# Nanobody Positions That Matter on YybR: An Annotated Walk-Through

The target is the putative HTH-type transcriptional regulator YybR from Pseudomonadota.

Target sequence: MTKPTQKRGTGCPVTFALDSFGDRWSLIIIRDIMVHGKKTYTAFLESDESIATNILINRLKQLETDGIVKKTRDPENRRSYTYTLTSKGRDLAPVLMEMIRWSGKYDTRPEAMKDAANAITQDPEDFERRLRETAP

Starting nanobody, numbered sequentially from its first residue: QVKLQESGGGLVQPGESLTLSCAVSVRISSALALGWYRQAPGKQREMVASIYGIHILNYLDSVKGRFTVSRDNTKNTVKLQMNSLKPEDTAIYYCNAVILSGGRRYDYWGQGTQVTVSS

Structure prediction before any mutation:
Amino acid sequence: MTKPTQKRGTGCPVTFALDSFGDRWSLIIIRDIMVHGKKTYTAFLESDESIATNILINRLKQLETDGIVKKTRDPENRRSYTYTLTSKGRDLAPVLMEMIRWSGKYDTRPEAMKDAANAITQDPEDFERRLRETAP
Amino acid sequence: QVKLQESGGGLVQPGESLTLSCAVSVRISSALALGWYRQAPGKQREMVASIYGIHILNYLDSVKGRFTVSRDNTKNTVKLQMNSLKPEDTAIYYCNAVILSGGRRYDYWGQGTQVTVSS
């Protein structure tokens, strides 16, 4: 057993990706870091997608174990932790971008936010750079 | 109640610059989106510049390279730097904020500030 979450043994790259971040919440956490600058458990809990506490705890542990996020103690508050992306985690930026492109094409609901898809269309290299260089 | 207050509009000559500012009555650090829209007489309101999340920028094609949107989370303000102004930039400019409150998404708008570029 190489990870807490059991991975399927097929060697399929789509399956590997799904086993790493194919649940409903892992990529929302990554989006919250990259787009919204969230760094703390409390900030992630306040997601606009209403993630439950037990799910958030488990997903953060899995992302840390998988080497996608790095958990560090806040030097200004020893009881608090911050989560940042590793190099492996930052490589999810193109994955999020393709999800946004697909959603921008097909989501016709009045509440659909088009800001991100429009920004990708305008300058995809700048968009990816900003996701990878996540601010505080 | 969320309140947005624009300032900095006025009458200018072509090629001049203006800075619009928007004071927001709630913390903008958690806003889902912040931006500037404009409406010229006889036209529909259009997005001029926006910030999605903390740093994803989007600009209307005709203002790209001339206008810069920014935010100051400490002063709780959103700014639009408008350089190389043209008569076609004449419009009422509105500040917009998309705020999450009680798990719901709300769009808030300012009253608008007039920008007039003489022809």

Every structure here is a computer model, and every effect reported rests on how a structure predictor rates the interface, not on a measurement.

## 1. Tyrosine 52 to tryptophan

Residue 52 sits in CDR2, the binder's second variable loop. In the starting design, Tyr52 packs against the target's Val35, Met113, Asp115 and Ala116. The swap is tyrosine 52 to tryptophan.

Scored against the starting design, the mutant is predicted to bind better, so it becomes the running best. Trp52 now packs on the target's Arg31, Val35, Ile100 and Ala116. Nearby, the binder's Leu32 gains contact with Asp48, and Ile56 with Arg130. A likely reason is that the larger aromatic side chain covers more of this mostly nonpolar patch.

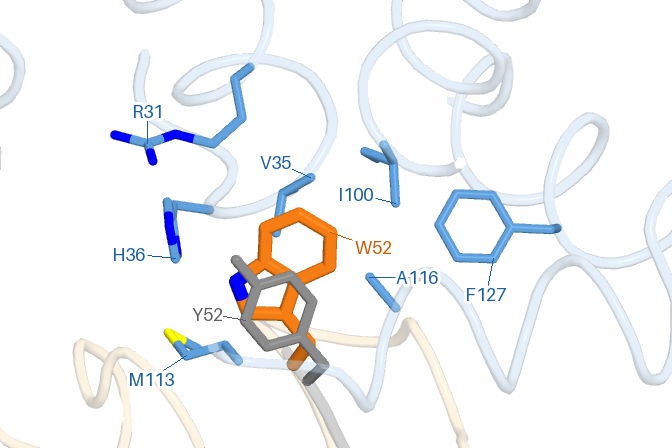
Tyrosine 52 to tryptophan, with the old side chain in gray, the new one in orange, and target residues including Val35, Ile100, Met113 and Ala116 in blue. Each close-up shows one of several predicted models, with close polar atoms joined by dashes; the description keeps to bonds found in a majority of the models.

## 2. Isoleucine 56 to arginine

Ile56, also in CDR2, packs on the target's Phe127, Arg130 and Leu131. The swap is isoleucine 56 to arginine, which puts a long, positively charged side chain in place of a greasy one.

The change is predicted to hurt binding, and by a large margin. The running best stays as it is. The model finds no placement for the mutant that it trusts, so there are no new contacts to read. The charge probably suits this spot poorly, since Phe127 and Leu131 are nonpolar and Arg130 is itself positive.

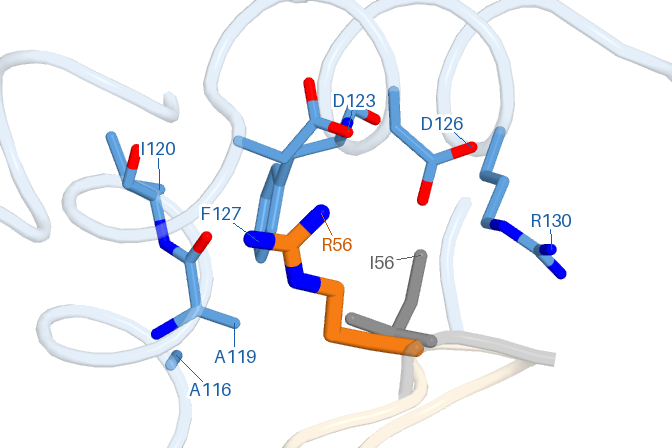
Isoleucine 56 to arginine, laid onto the earlier design's pose, near the target's Phe127 and Arg130.

## 3. Arginine 105 to leucine

Arg105 belongs to CDR3, the third variable loop. In the running best it makes only glancing contact with the target's Met113. The swap is arginine 105 to leucine, which removes a positive charge.

The predicted binding call for this mutant is a loss, and a large one, so Arg105 stays. Leu105 has no lasting contact with the target. Such a faint starting contact doesn't explain so big a drop, and the cause stays open.

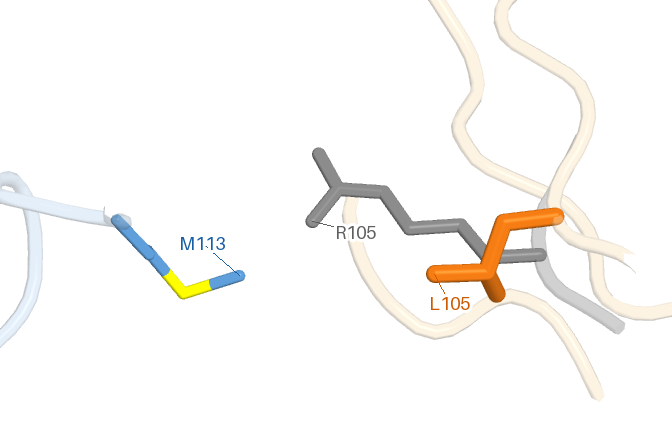
Arginine 105 to leucine, beside the target's Met113.

## 4. Isoleucine 54 to alanine

Ile54 sits in CDR2. Its backbone hydrogen-bonds with the backbone of the target's Val35, and its side chain packs on His36. The swap is isoleucine 54 to alanine, which trims the side chain but leaves the backbone link possible.

With alanine here, the binder's predicted affinity moves plainly downward, and the swap is dropped. Ala54 keeps both the backbone bond and the contact with His36. Elsewhere, Trp52 loses Arg31 and Asn58 loses Asp115, while His55 and Arg105 each gain a hydrogen bond to the target's backbone. The smaller side chain probably offers too little nonpolar surface.

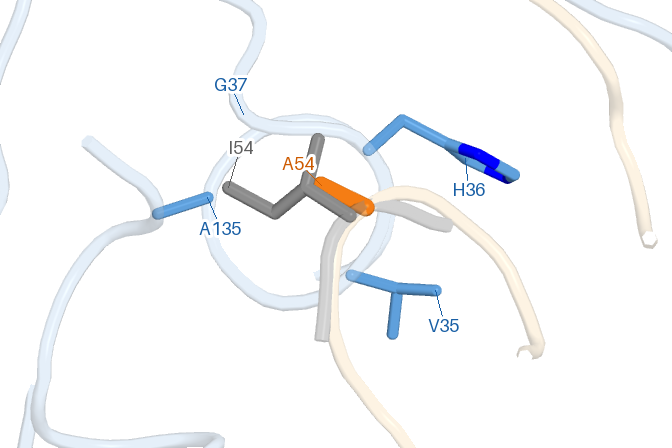
Isoleucine 54 to alanine, near the target's Val35, His36 and Gly37.

## 5. Asparagine 58 to leucine

Asn58, near the end of CDR2, uses its side chain to hydrogen-bond to the backbone of the target's Asp115. It also packs on Asp115 and Ala119. The swap is asparagine 58 to leucine, polar to nonpolar.

Scored against the running best, the mutant is predicted to bind better, and it takes over as the running best. The hydrogen bond is gone, but Leu58 packs on Asp115, Asn118, Ala119 and Gln122. The broader nonpolar contact probably outweighs the lost bond.

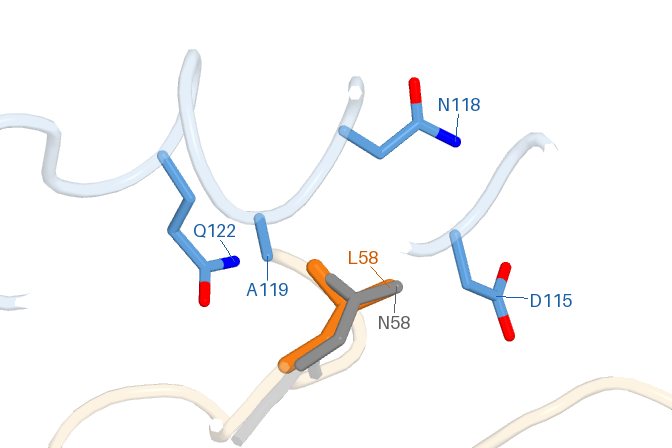
Asparagine 58 to leucine, beside the target's Asp115, Asn118, Ala119 and Gln122.

## 6. Leucine 57 to valine

Leu57 lies between two residues already examined in CDR2, and it packs on the target's Arg130. The swap is leucine 57 to valine, a slightly smaller nonpolar side chain.

The change is predicted to be about neutral for binding, so the running best keeps its leucine. Val57 only brushes Ala119, Gln122, Asp126 and Arg130, while Ile54 picks up contact with Gly37. The two side chains are close in size and equally nonpolar, which may be why little changes.

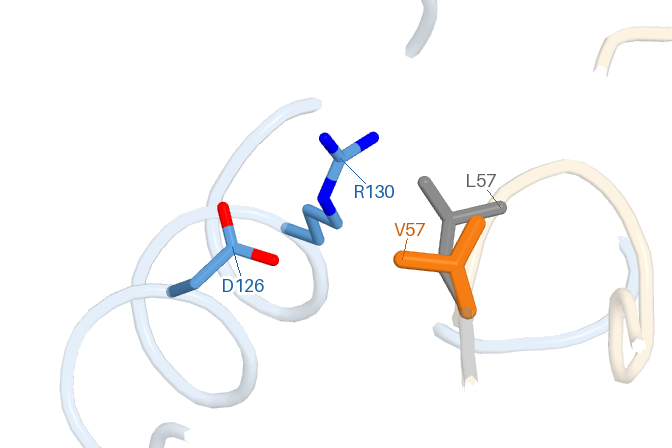
Leucine 57 to valine, near the target's Asp126 and Arg130.

## 7. Tryptophan 52 to aspartate

In the running best, Trp52 packs on the target's Val35, Ile100, Met113, Ala116 and Phe127. The swap is tryptophan 52 to aspartate, which replaces a large aromatic with a small, negatively charged side chain.

The predicted binding call is a large loss, and Trp52 stays. The model can't settle on a reliable pose for the mutant. A small charged group is probably a poor substitute among so many nonpolar neighbors.

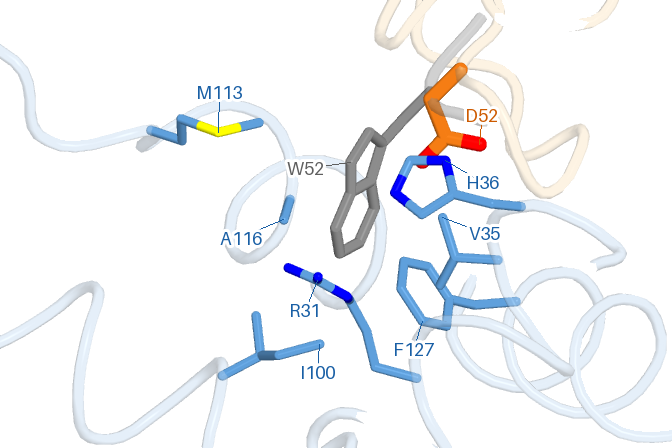
Tryptophan 52 to aspartate, laid onto the earlier design's pose, near the target's Val35, Ile100, Met113 and Phe127.

## 8. Histidine 55 to glutamate

His55, in CDR2, holds the target's Arg130 in three ways: its backbone hydrogen-bonds to that residue, its side chain hydrogen-bonds to Arg130's backbone, and it packs there too. The swap is histidine 55 to glutamate, which adds a negative charge.

With glutamate here, predicted affinity moves plainly downward, and the running best is unchanged. Glu55 keeps the backbone bond to Arg130 and gains a hydrogen bond to Thr134, but it sits close to the target's Glu133. Elsewhere, the binder's Arg105 loses a salt bridge with Asp48. Repulsion between the two glutamates is a likely contributor.

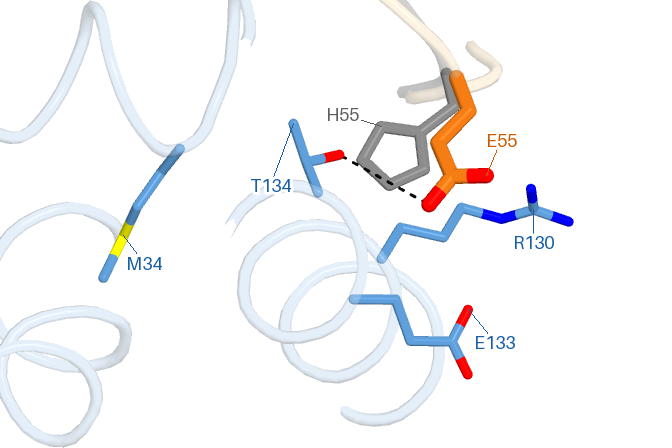
Histidine 55 to glutamate, near the target's Met34, Arg130, Glu133 and Thr134.

## 9. Leucine 100 to phenylalanine

Leu100, in CDR3, packs on the target's Asp48, which lies in a loop. The swap is leucine 100 to phenylalanine, a larger, aromatic side chain.

Scored against the running best, the mutant is predicted to bind better, and Phe100 is carried forward. It packs on Glu46, Ser47 and Asp48, so its reach extends along the target chain. The added size is the likely reason.

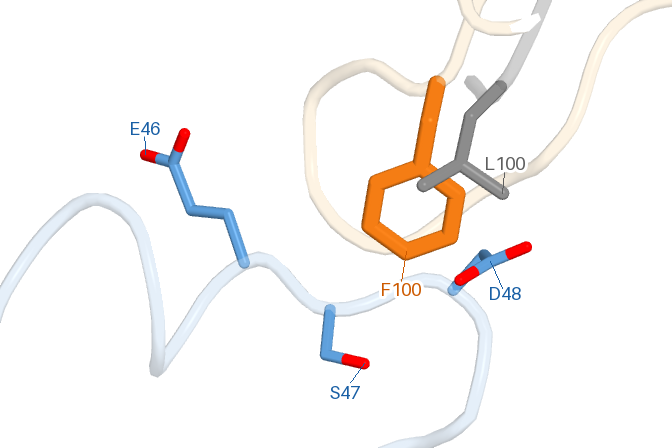
Leucine 100 to phenylalanine, beside the target's Glu46, Ser47 and Asp48.

## 10. Tryptophan 52 to tyrosine

Trp52 still packs on Val35, Ile100, Met113, Ala116 and Phe127. The swap is tryptophan 52 to tyrosine, the residue the starting design had, now in a binder that also carries Leu58 and Phe100.

The change is predicted to hurt binding badly, so tryptophan remains. Tyr52 keeps only Val35 and Ala116. The binder's Leu32 loses His36 and Asp48, and Met47 loses Asp115, although Ser50 gains a hydrogen bond to Asp115 and Leu58 gains Asn118 and Ala119. The smaller ring probably leaves part of the patch uncovered.

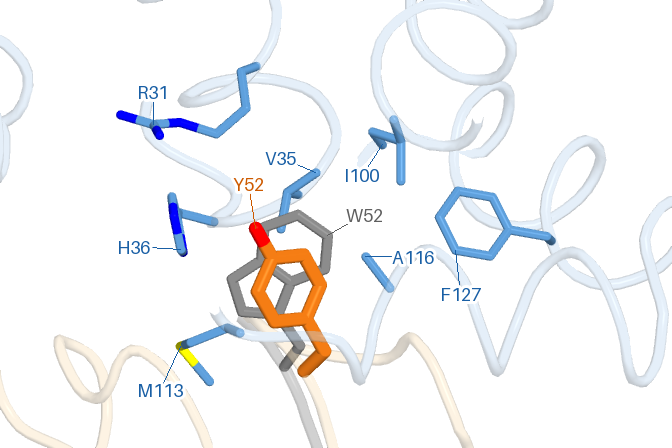
Tryptophan 52 to tyrosine, near the target's Val35, Ile100, Met113, Ala116 and Phe127.

## 11. Tryptophan 52 to aspartate, with Phe100 present

This swap repeats trial 7, but the binder now has Phe100. Trp52 has the same five target contacts as before.

The predicted binding call is again a large loss, and the running best stands. The mutant still has no pose the model trusts. Phe100 doesn't make up for the missing aromatic, and the earlier inference about a small charged group still fits.

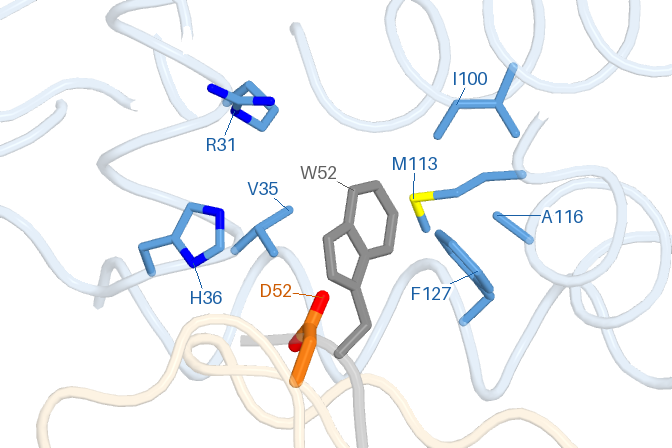
Tryptophan 52 to aspartate in the Phe100 design, laid onto the earlier pose, near the target's Val35, Met113 and Phe127.

## 12. Isoleucine 54 to valine

Ile54 keeps its backbone hydrogen bond with Val35 and packs on the target's His36 and Thr134. The swap is isoleucine 54 to valine, a milder trim than alanine.

With valine here, predicted affinity hardly moves, and isoleucine is kept. Val54 retains every one of those contacts. Valine is probably still large and nonpolar enough for the site.

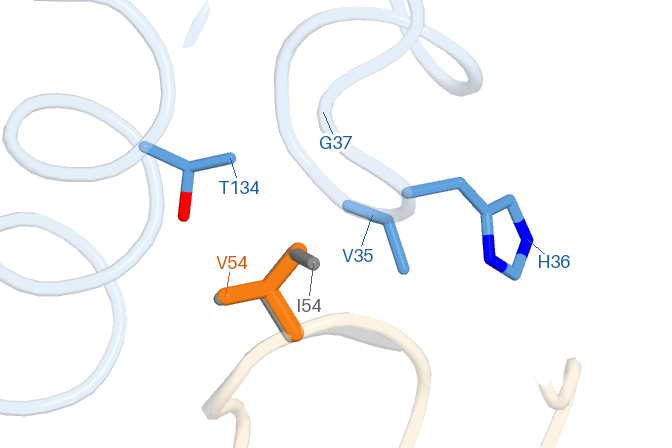
Isoleucine 54 to valine, near the target's Val35, His36, Gly37 and Thr134.

## 13. Tryptophan 52 to phenylalanine

The same five target residues surround Trp52. The swap is tryptophan 52 to phenylalanine, which stays aromatic and nonpolar but is smaller.

Scored against the running best, the mutant is predicted to bind far worse, and it is set aside. Phe52 packs on Val35, Met113 and Ala116 but loses Ile100 and Phe127. As with tyrosine, Leu32 loses His36 and Asp48, and Met47 loses Asp115. Aromaticity alone seems not to be enough; size probably matters too.

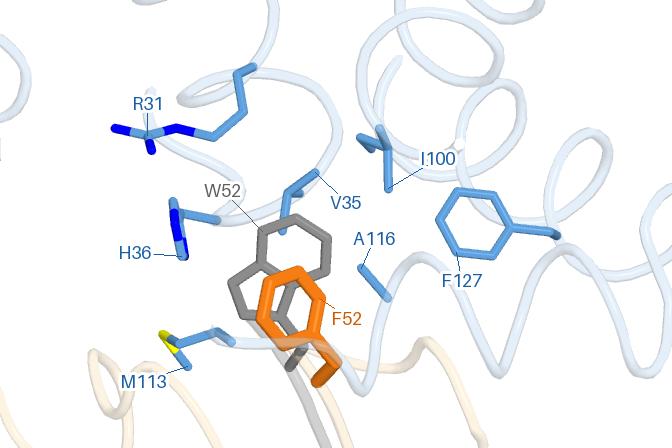
Tryptophan 52 to phenylalanine, near the target's Val35, Ile100, Met113, Ala116 and Phe127.

## 14. Leucine 58 to phenylalanine

In the running best, Leu58 packs on the target's Asp115 and Ala116. The swap is leucine 58 to phenylalanine, larger but still nonpolar.

The change is predicted to hurt binding severely, so Leu58 stays. The whole pose shifts, and Phe58 ends up without a steady hold on the target. Leu32 trades His36 and Asp48 for Met113, and His55 loses its backbone bond to Arg130. The extra bulk is probably too much for this position.

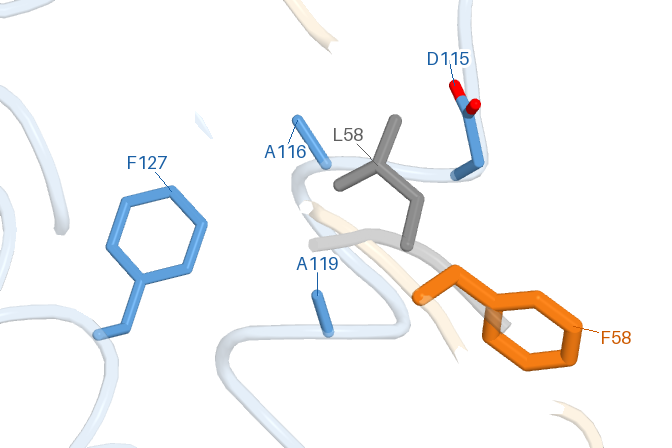
Leucine 58 to phenylalanine, near the target's Asp115, Ala116, Ala119 and Phe127.

## 15. Isoleucine 56 to phenylalanine

Ile56 packs on Phe127, Arg130 and Leu131. The swap is isoleucine 56 to phenylalanine, which adds size without charge.

The predicted binding call is a large loss, and isoleucine is retained. Phe56 keeps all three contacts and adds Val35, yet the pose shifts around it: Ile54 loses its backbone bond with Val35, and Trp52 loses Met113. The larger side chain probably forces the neighboring contacts apart, so more contact at one residue doesn't guarantee a better interface.

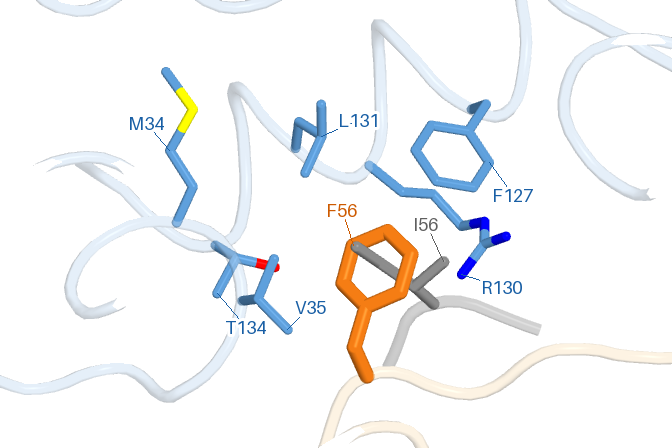
Isoleucine 56 to phenylalanine, near the target's Val35, Phe127, Arg130 and Leu131.

## 16. Leucine 58 to arginine

Leu58 again starts from its contacts with Asp115 and Ala116. The swap is leucine 58 to arginine, long and positively charged.

With arginine here, predicted affinity moves sharply downward, and the running best is unchanged. No dependable pose emerges, even though the target's Asp115 carries the opposite charge. The loss of a compact nonpolar side chain is a likely reason.

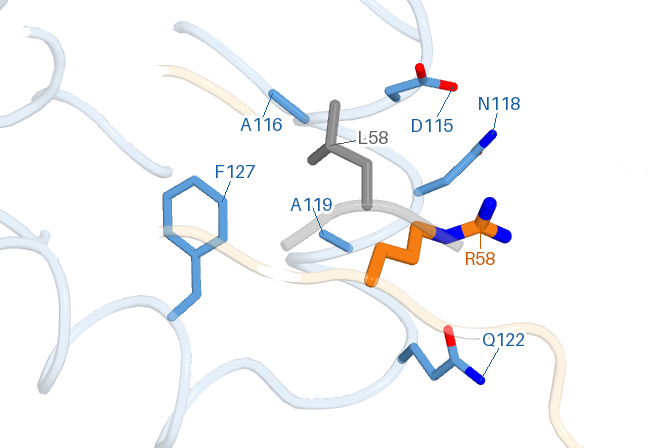
Leucine 58 to arginine, near the target's Asp115, Ala116, Asn118 and Gln122.

## 17. Glycine 53 to arginine

Gly53, in CDR2, has no side chain and only grazes the target's Val35 and His36. The swap is glycine 53 to arginine.

Scored against the running best, the mutant is predicted to bind far worse, so glycine stays. The model offers no pose worth trusting. A long, charged side chain is probably too big for a place where glycine already lies close to the target.

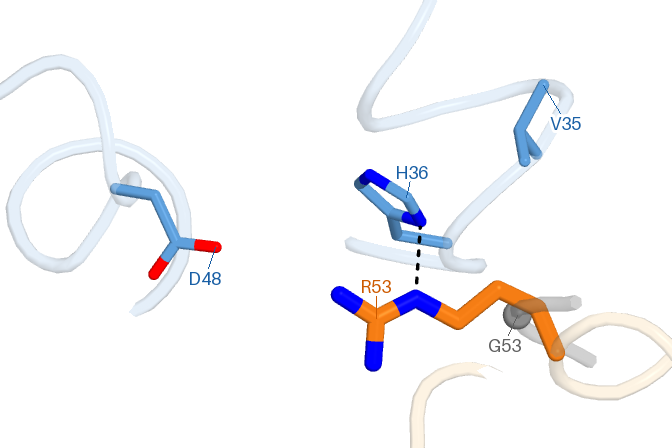
Glycine 53 to arginine, near the target's Val35, His36 and Asp48.

## The final design

The overall best is the running best from trial 9, which carries Trp52, Leu58 and Phe100. It is predicted to bind far better than the starting design, and its modelled interface is confident.

Final sequence: QVKLQESGGGLVQPGESLTLSCAVSVRISSALALGWYRQAPGKQREMVASIWGIHILLYLDSVKGRFTVSRDNTKNTVKLQMNSLKPEDTAIYYCNAVIFSGGRRYDYWGQGTQVTVSS

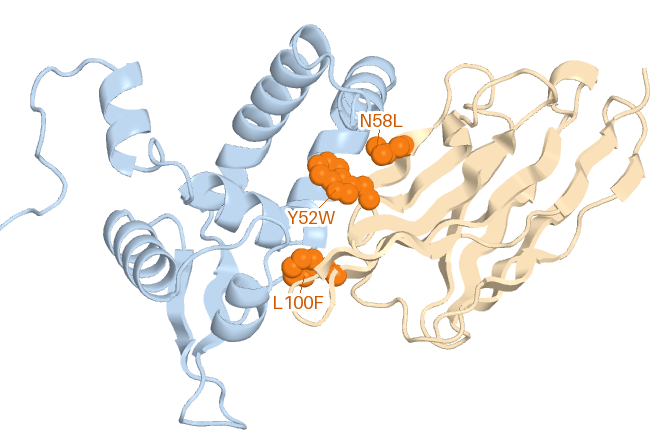
The whole final complex, with the target in pale blue, the binder in pale orange, and the side chains that differ from the start as orange spheres.

## What this target wants from a binder

The predictions favor a CDR2 loop that presents snug, nonpolar side chains to the target. Position 52 wants tryptophan: tyrosine, phenylalanine and aspartate all fall well short in the later designs. Position 58 wants leucine, which beats asparagine, while phenylalanine and arginine both fail there. Position 56 favors isoleucine over either a bulkier or a charged replacement. Position 54 accepts isoleucine or valine but not alanine, and position 57 tolerates leucine or valine.

Around this core, histidine 55 is favored over glutamate, which comes close to the target's Glu133. Glycine 53 is best left alone, at least as far as arginine shows. In CDR3, phenylalanine at 100 improves on leucine beside Asp48. Arginine 105 is worth keeping: it forms a salt bridge with Asp48 in the final model, though the reason leucine fails there remains uncertain.

The main things to avoid are charge in the nonpolar parts of CDR2 and the assumption that bigger is better. Added size helps at 52 and 100 but hurts at 56 and 58.